# A nanobody against a PTS lactose/cellobiose transporter subunit IIA

The surface this nanobody covers is mostly helical. It belongs to subunit IIA of a PTS lactose/cellobiose transporter from Roseburia, and it joins a stretch near the N-terminus to a patch of leucines and histidines later in the chain.

Target sequence: MDHSEECMEMIANAGEAKTLALNALSLAGQGAFKEAEKVLQDSEDALNKAHAAHTKLLFCEAQEEDLKVTLLMMHAGDHLNSADTIKVLVEELIRVYKQTKKGEK

Starting nanobody: QVQLVETGGGLVQPGGSLKLSCAASGSLSDINIVGWYRQAPGKQRELVATMIGDLPIISEDSVKGRFTISRDNAKNTVYLQMNSLKPEDTAVYYCNALNENTGAKIYWGQGTQVTVSS

Here is the predicted structure of the unmutated complex.
């Protein structure tokens, strides 16, 4: 069974999620927290799409006794993991920026 | 923003060869994943070959040794060389592209028909 389109969706959406999260972080560093929250929500929406594609792949694996792991699948998984990690770090860093702004009087 | 257009399809006899071209309207230098898919009537579209960076990967066992994917970034073009064609290779062939580093959309061409018939 060919799962490459799920892999492409994982890669595309994970990449978008990473880019949007980093943009949100940049906005928060400039003090634009409202704009950062909007962009971070867009990042989360993209990340959810990447996870949906990954879930479809896992469902196919559970039903196939002879699923062969491909280099494209591994590559897609790397991008998803990277996006999950960056999202968590960006959320924490934005929290730090907000606390720093609060302390400036 | 990339538009992809496939050419080189047509009618060919079994054992013949075709070279498909996928011309991009934007720069492929930022595109890290390119691929060729095919869809026969009534079947799901399937990956035939892909390149991740400079690494070519032939995905279908039935085409290994017969098909070769390549790219020429200076010409913004992706190729699929198809040799020893068989009737079961009859399908619409699509190219696609993705920039995995910036979260770009998956770009698809409109497809080119390949018909292998005696």
């Amino acid at each position: 069974m060919d799962h490459s389109e799920e892999c492409m969706e994982m890669i595309a959406n994970a990449g978008e999620a990473k880019t949007l999260a980093l943009n949100a972080l940049s906005l928060a560093g400039q003090g634009a927290f409202k704009e950062a929250e909007k962009v971070l929500q867009d990042s989360e929406d993209a990340l959810n799409k990447a996870h949906a594609a990954h879930t479809k792949l896992l469902f196919c694996e559970a039903q196939e006794e002879d699923l062969k792991v491909t280099l494209l699948m591994m590559h897609a998984g790397d991008h998803l993991n990277s996006a999950d990690t960056i999202k968590v770090l960006v959320e924490e860093l934005i929290r730090v920026y907000k606390q720093t702004k609060k302390g400036e009087k | 923003q990339v538009q992809l257009v496939e050419t080189g399809g047509g009618l060919v006899q079994p054992g013949g060869s075709l070279k498909l071209s996928c011309a991009a309207s934007g720069s492929l230098s930022d595109i890290n994943i390119v691929g060729w898919y095919r869809q026969a009537p009534g079947k799901q579209r399937e990956l035939v070959a892909t390149m991740i960076g400079d690494l070519p990967i032939i995905s279908e066992d039935s085409v290994k040794g017969r098909f070769t994917i390549s790219r020429d970034n200076a010409k913004n073009t992706v190729y699929l060389q198809m040799n020893s064609l068989k009737p079961e290779d009859t399908a619409v062939y699509y190219c696609n592209a993705l920039n995995e580093n910036t979260g770009a959309k998956i770009y698809w061409g409109q497809g080119t028909q390949v018909t292998v018939s005696s």

Residues are numbered sequentially along each chain, not by an antibody scheme. Every structure and binding outcome here is predicted, and none is measured.

The nanobody's framework meets target D2, S4 and E5. CDR1 and CDR3 cover target M8, I11 and A12, while CDR2 lies against target L71 and H75. Mutations always refer to the binder, and each design is compared with the baseline, the best design up to that point.

## CDR3 along the helices

With E100M, computed binding goes down sharply. Binder E100 lies against target H75 and H79 and hydrogen-bonds to both, whereas the mutant has no reliable pose. Methionine offers similar reach but no carboxylate, which suggests that these histidines need a polar partner.

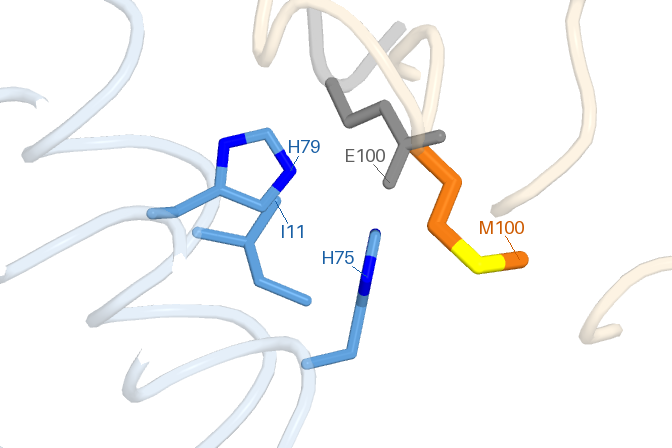
E100M beside target I11, H75 and H79, with the old side chain gray, the new one orange and target residues blue. Here and below, any dashes link polar atoms that lie close in one sampled model; the discussion ignores those that don't recur across predictions.

I106L is predicted to bind worse. The isoleucine rests on target M8, E9 and A12, and its replacement leaves the complex uncertain. Leucine is equally large and similarly hydrophobic, so the position of the branch probably matters.

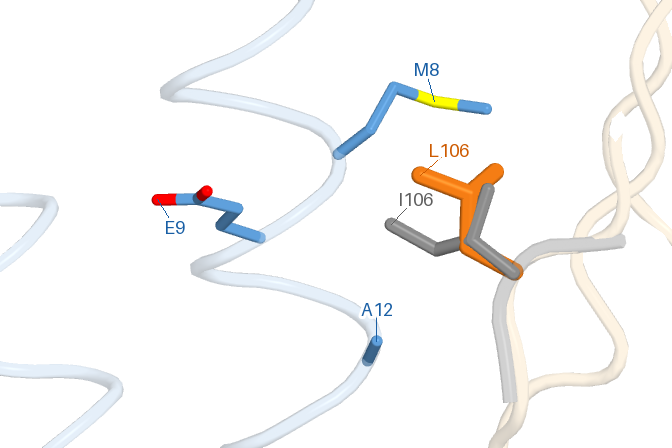
I106L with target M8, E9 and A12.

The modelled interaction gets much weaker with L98H. Binder L98 sits on a nonpolar patch formed by target M8, I11 and A12. No dependable pose emerges for histidine, whose flat, polar ring plausibly suits that patch poorly.

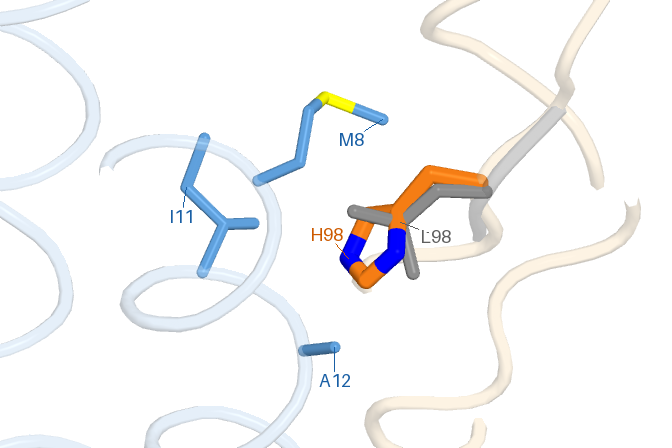
L98H, laid onto the earlier design's pose, with target M8, I11 and A12.

G103L brings a large fall in computed binding. The glycine only grazes target A12, G15 and E16, and the leucine variant cannot be placed with confidence. A bulky side chain may crowd the loop where it passes the helix.

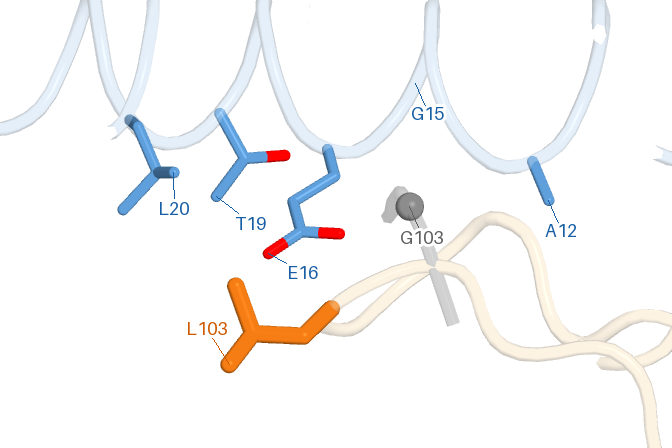
G103L, laid onto the earlier design's pose, with target A12, G15, E16, T19 and L20.

For T102N, predicted binding goes down. Binder T102 makes a hydrogen bond involving backbone with target T19, but the asparagine design has no settled pose. Threonine's branched side chain may help hold the loop in position for that bond.

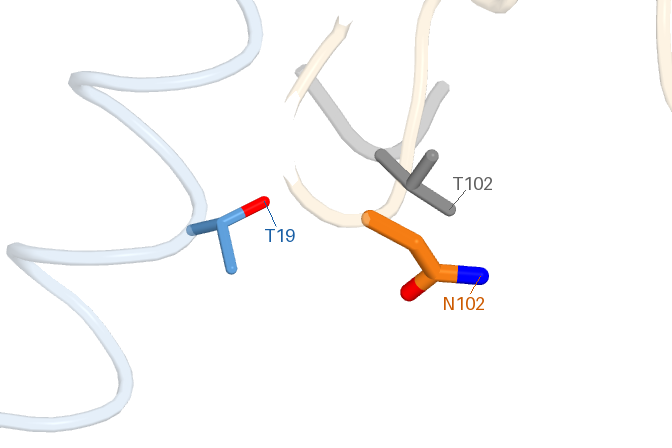
T102N beside target T19.

G103S leaves computed binding about the same. Serine brushes target A12 and E16 much as glycine does, so a small side chain seems to be tolerated without adding anything. The starting design remains the baseline.

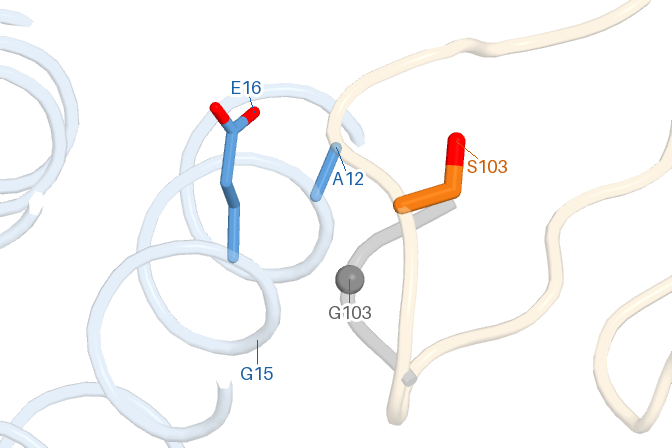
G103S with target A12, G15 and E16.

## CDR2 and the rim of the interface

D54G is predicted to bind far better. Neither residue has a steady contact with the target. Elsewhere, binder T102 gains a backbone-to-backbone hydrogen bond with target E16, and binder Y37 loses its hydrogen bond to target S4. Glycine may let CDR2 relax, or removing a negative charge may help near an acidic target, but the contacts do not settle the cause. D54G becomes the baseline.

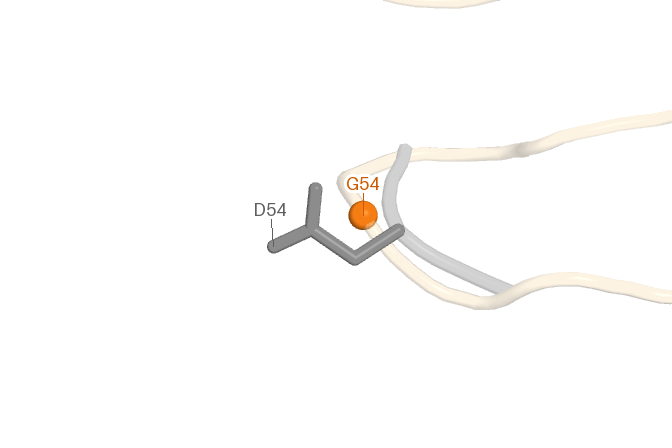
D54G, with no target residue close enough to be drawn.

## The nonpolar patch and the CDR3 loop

Computed binding drops steeply for I33A/E100D. In the baseline, binder I33 covers target M8 and I11, and E100 bonds to the two histidines. The double mutant has no trustworthy pose. Alanine removes nonpolar surface and aspartate shortens the carboxylate's reach, so either or both could be responsible.

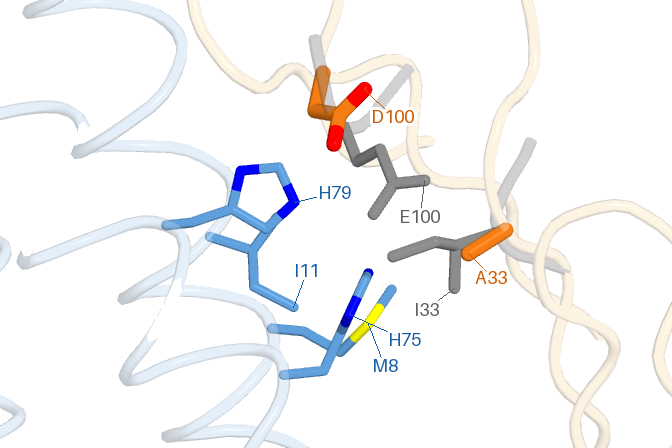
I33A/E100D, laid onto the earlier design's pose, with target M8, I11, H75 and H79.

T102S makes the modelled interaction much weaker. Threonine's hydrogen bonds with target E16 and T19 give way to a faint touch on T19, and binder A104 loses its backbone bond with target A12. New contacts appear, from binder Y37 to target S4, I52 to L72 and N101 to T19, but evidently do not compensate. Serine keeps the hydroxyl and lacks only the methyl group, which supports a role for threonine's branch in shaping the loop.

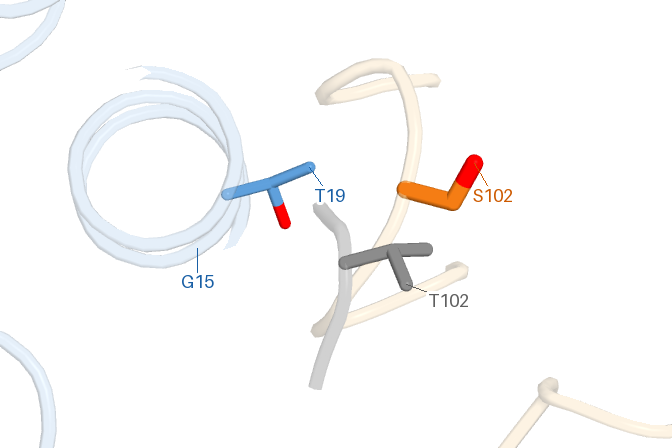
T102S with target G15 and T19.

G103Y is predicted to bind much worse. Where glycine skims target I11, A12, G15 and E16, tyrosine lies against L20 and hydrogen-bonds to N23, farther along the target. Binder A104 now rests on target A12 but loses its backbone bond to it, and binder Y37 leaves target E5. The ring seems to win its contacts by displacing the loop.

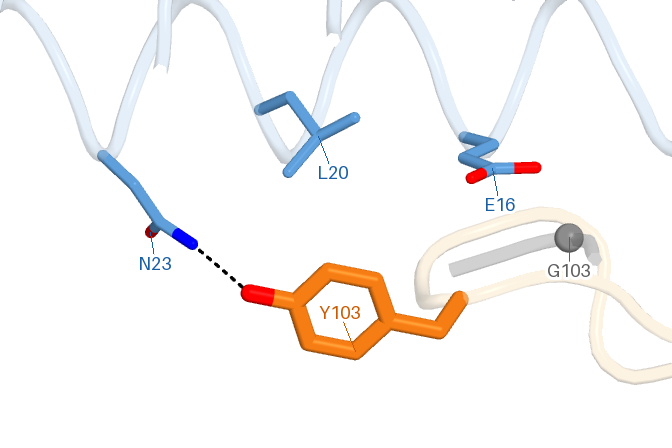
G103Y with target E16, L20 and N23, the old binder laid onto the new pose.

T102N, now on the D54G baseline, sends computed binding far down. Again no reliable pose results. Here threonine bonds with both target E16 and T19, so there may be more to lose than before.

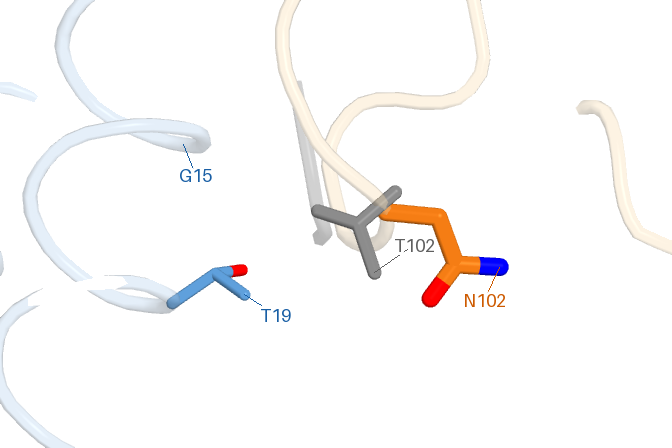
T102N on the D54G baseline, with target G15 and T19.

With L98I, the modelled interaction is far weaker. Leucine's fit against target M8, I11 and A12 gives way to an uncertain complex. Since isoleucine is also nonpolar, this result and L98H together suggest that the patch selects for shape as well as hydrophobicity.

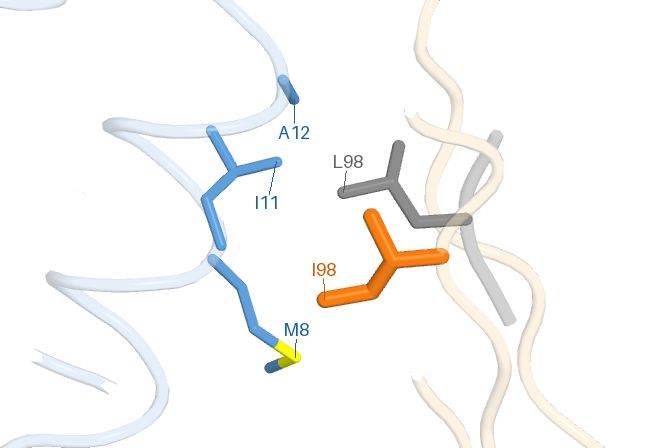
L98I with target M8, I11 and A12.

T102R/G103A is also predicted to bind far worse. It replaces the threonine bonded to target E16 and T19 along with the glycine that skims the helix, and no convincing pose remains. The other substitutions at 102 make arginine a suspect, but this design cannot separate the two mutations.

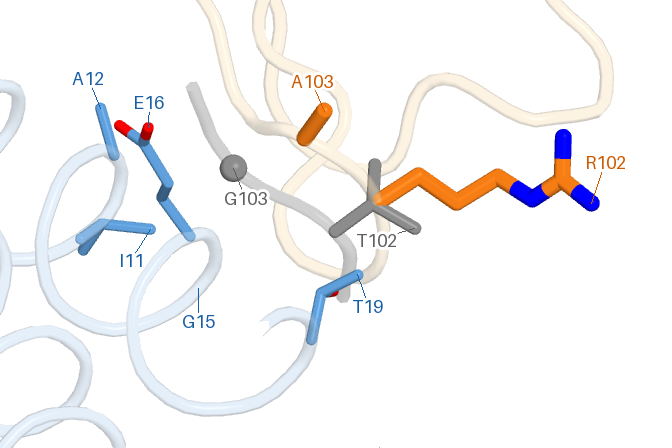
T102R/G103A with target I11, A12, G15, E16 and T19.

## CDR1 and the backbone contact at target A12

Computed binding goes up with L28I/A104G. Binder position 28 has no lasting target contact before or after. At 104, glycine keeps the backbone-to-backbone hydrogen bond with target A12 and gives up alanine's contact with E16. The loop may sit more easily without the methyl group, though neither mutation is tested alone. Both join D54G in the baseline.

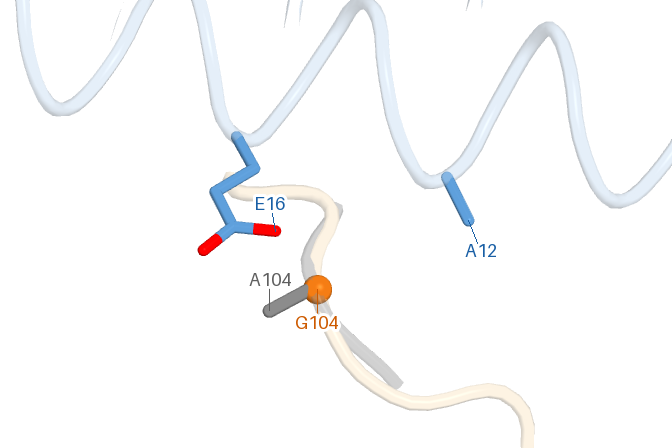
A104G, from the L28I/A104G design, with target A12 and E16.

I31K strengthens the modelled interaction. Neither side chain touches the target consistently, so direct contacts do not explain the gain. Lysine might offer a favorable long-range charge or suit a solvent-facing site better. I31K is carried forward.

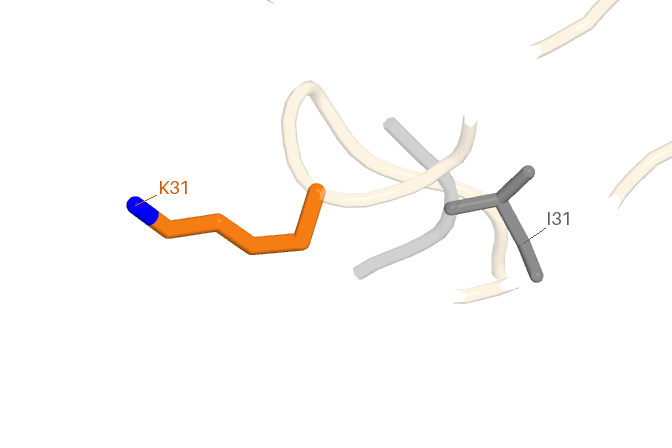
I31K, with the old binder laid onto the new pose and no target residue close enough to be drawn.

G104N is predicted to bind worse. Asparagine keeps the backbone bond with target A12 and adds a side-chain contact with E16. Alanine makes that contact too, so it appears to be of little value, and glycine's small size or flexibility may count for more. The baseline keeps G104.

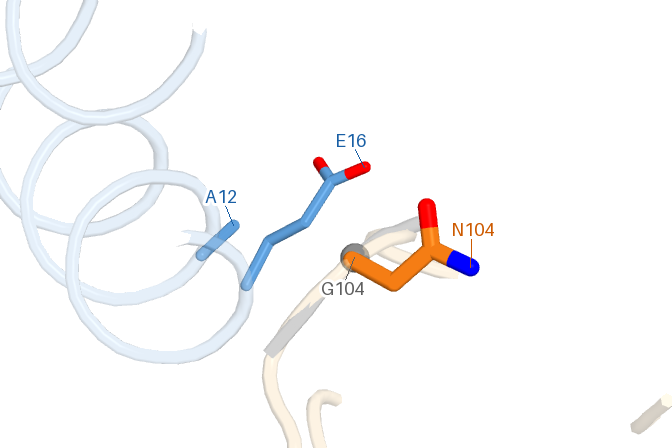
G104N with target A12 and E16.

## The assembled interface

The best design overall is L28I/I31K/D54G/A104G, which is predicted to bind far better than the start and has a confidently modelled interface.

Its sequence: QVQLVETGGGLVQPGGSLKLSCAASGSISDKNIVGWYRQAPGKQRELVATMIGGLPIISEDSVKGRFTISRDNAKNTVYLQMNSLKPEDTAVYYCNALNENTGGKIYWGQGTQVTVSS

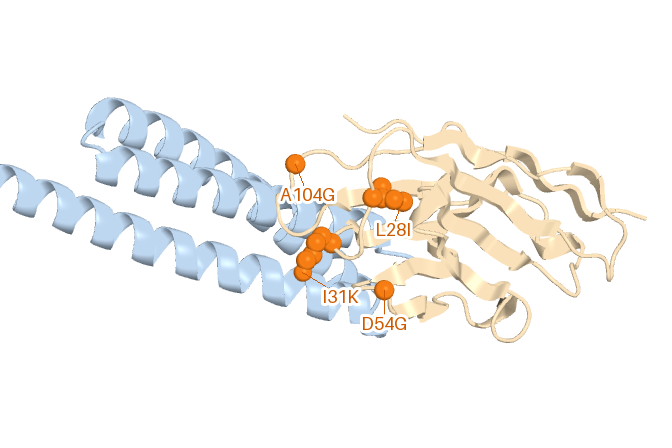
The whole final complex, with the target pale blue, the binder pale orange and side chains that differ from the start as orange spheres.

## What the target wants from a binder

The predictions favor closely fitted aliphatic side chains over target M8, I11 and A12: leucine at binder 98, isoleucine at 106 and probably isoleucine at 33, which is changed only in a pair. They favor glutamate at 100, facing target H75 and H79. For the backbone bonds along the helix, they favor threonine at 102, glycine or serine at 103 and glycine at 104.

Other contacts support this core in the model but are untested by mutation. Binder R45 and D61 form salt bridges with target E5 and K68, binder Q44 and L47 hydrogen-bond with target D2, and binder Y37 and W108 rest on target S4 and E5. Binder I52 and I57 cover target L71, L72 and H75.

The predictions disfavor bulk at 103, loss of the threonine at 102, and even swaps between leucine and isoleucine at 98 and 106. They favor keeping that core intact and finding gains around it, as with glycine at 54 and lysine at 31.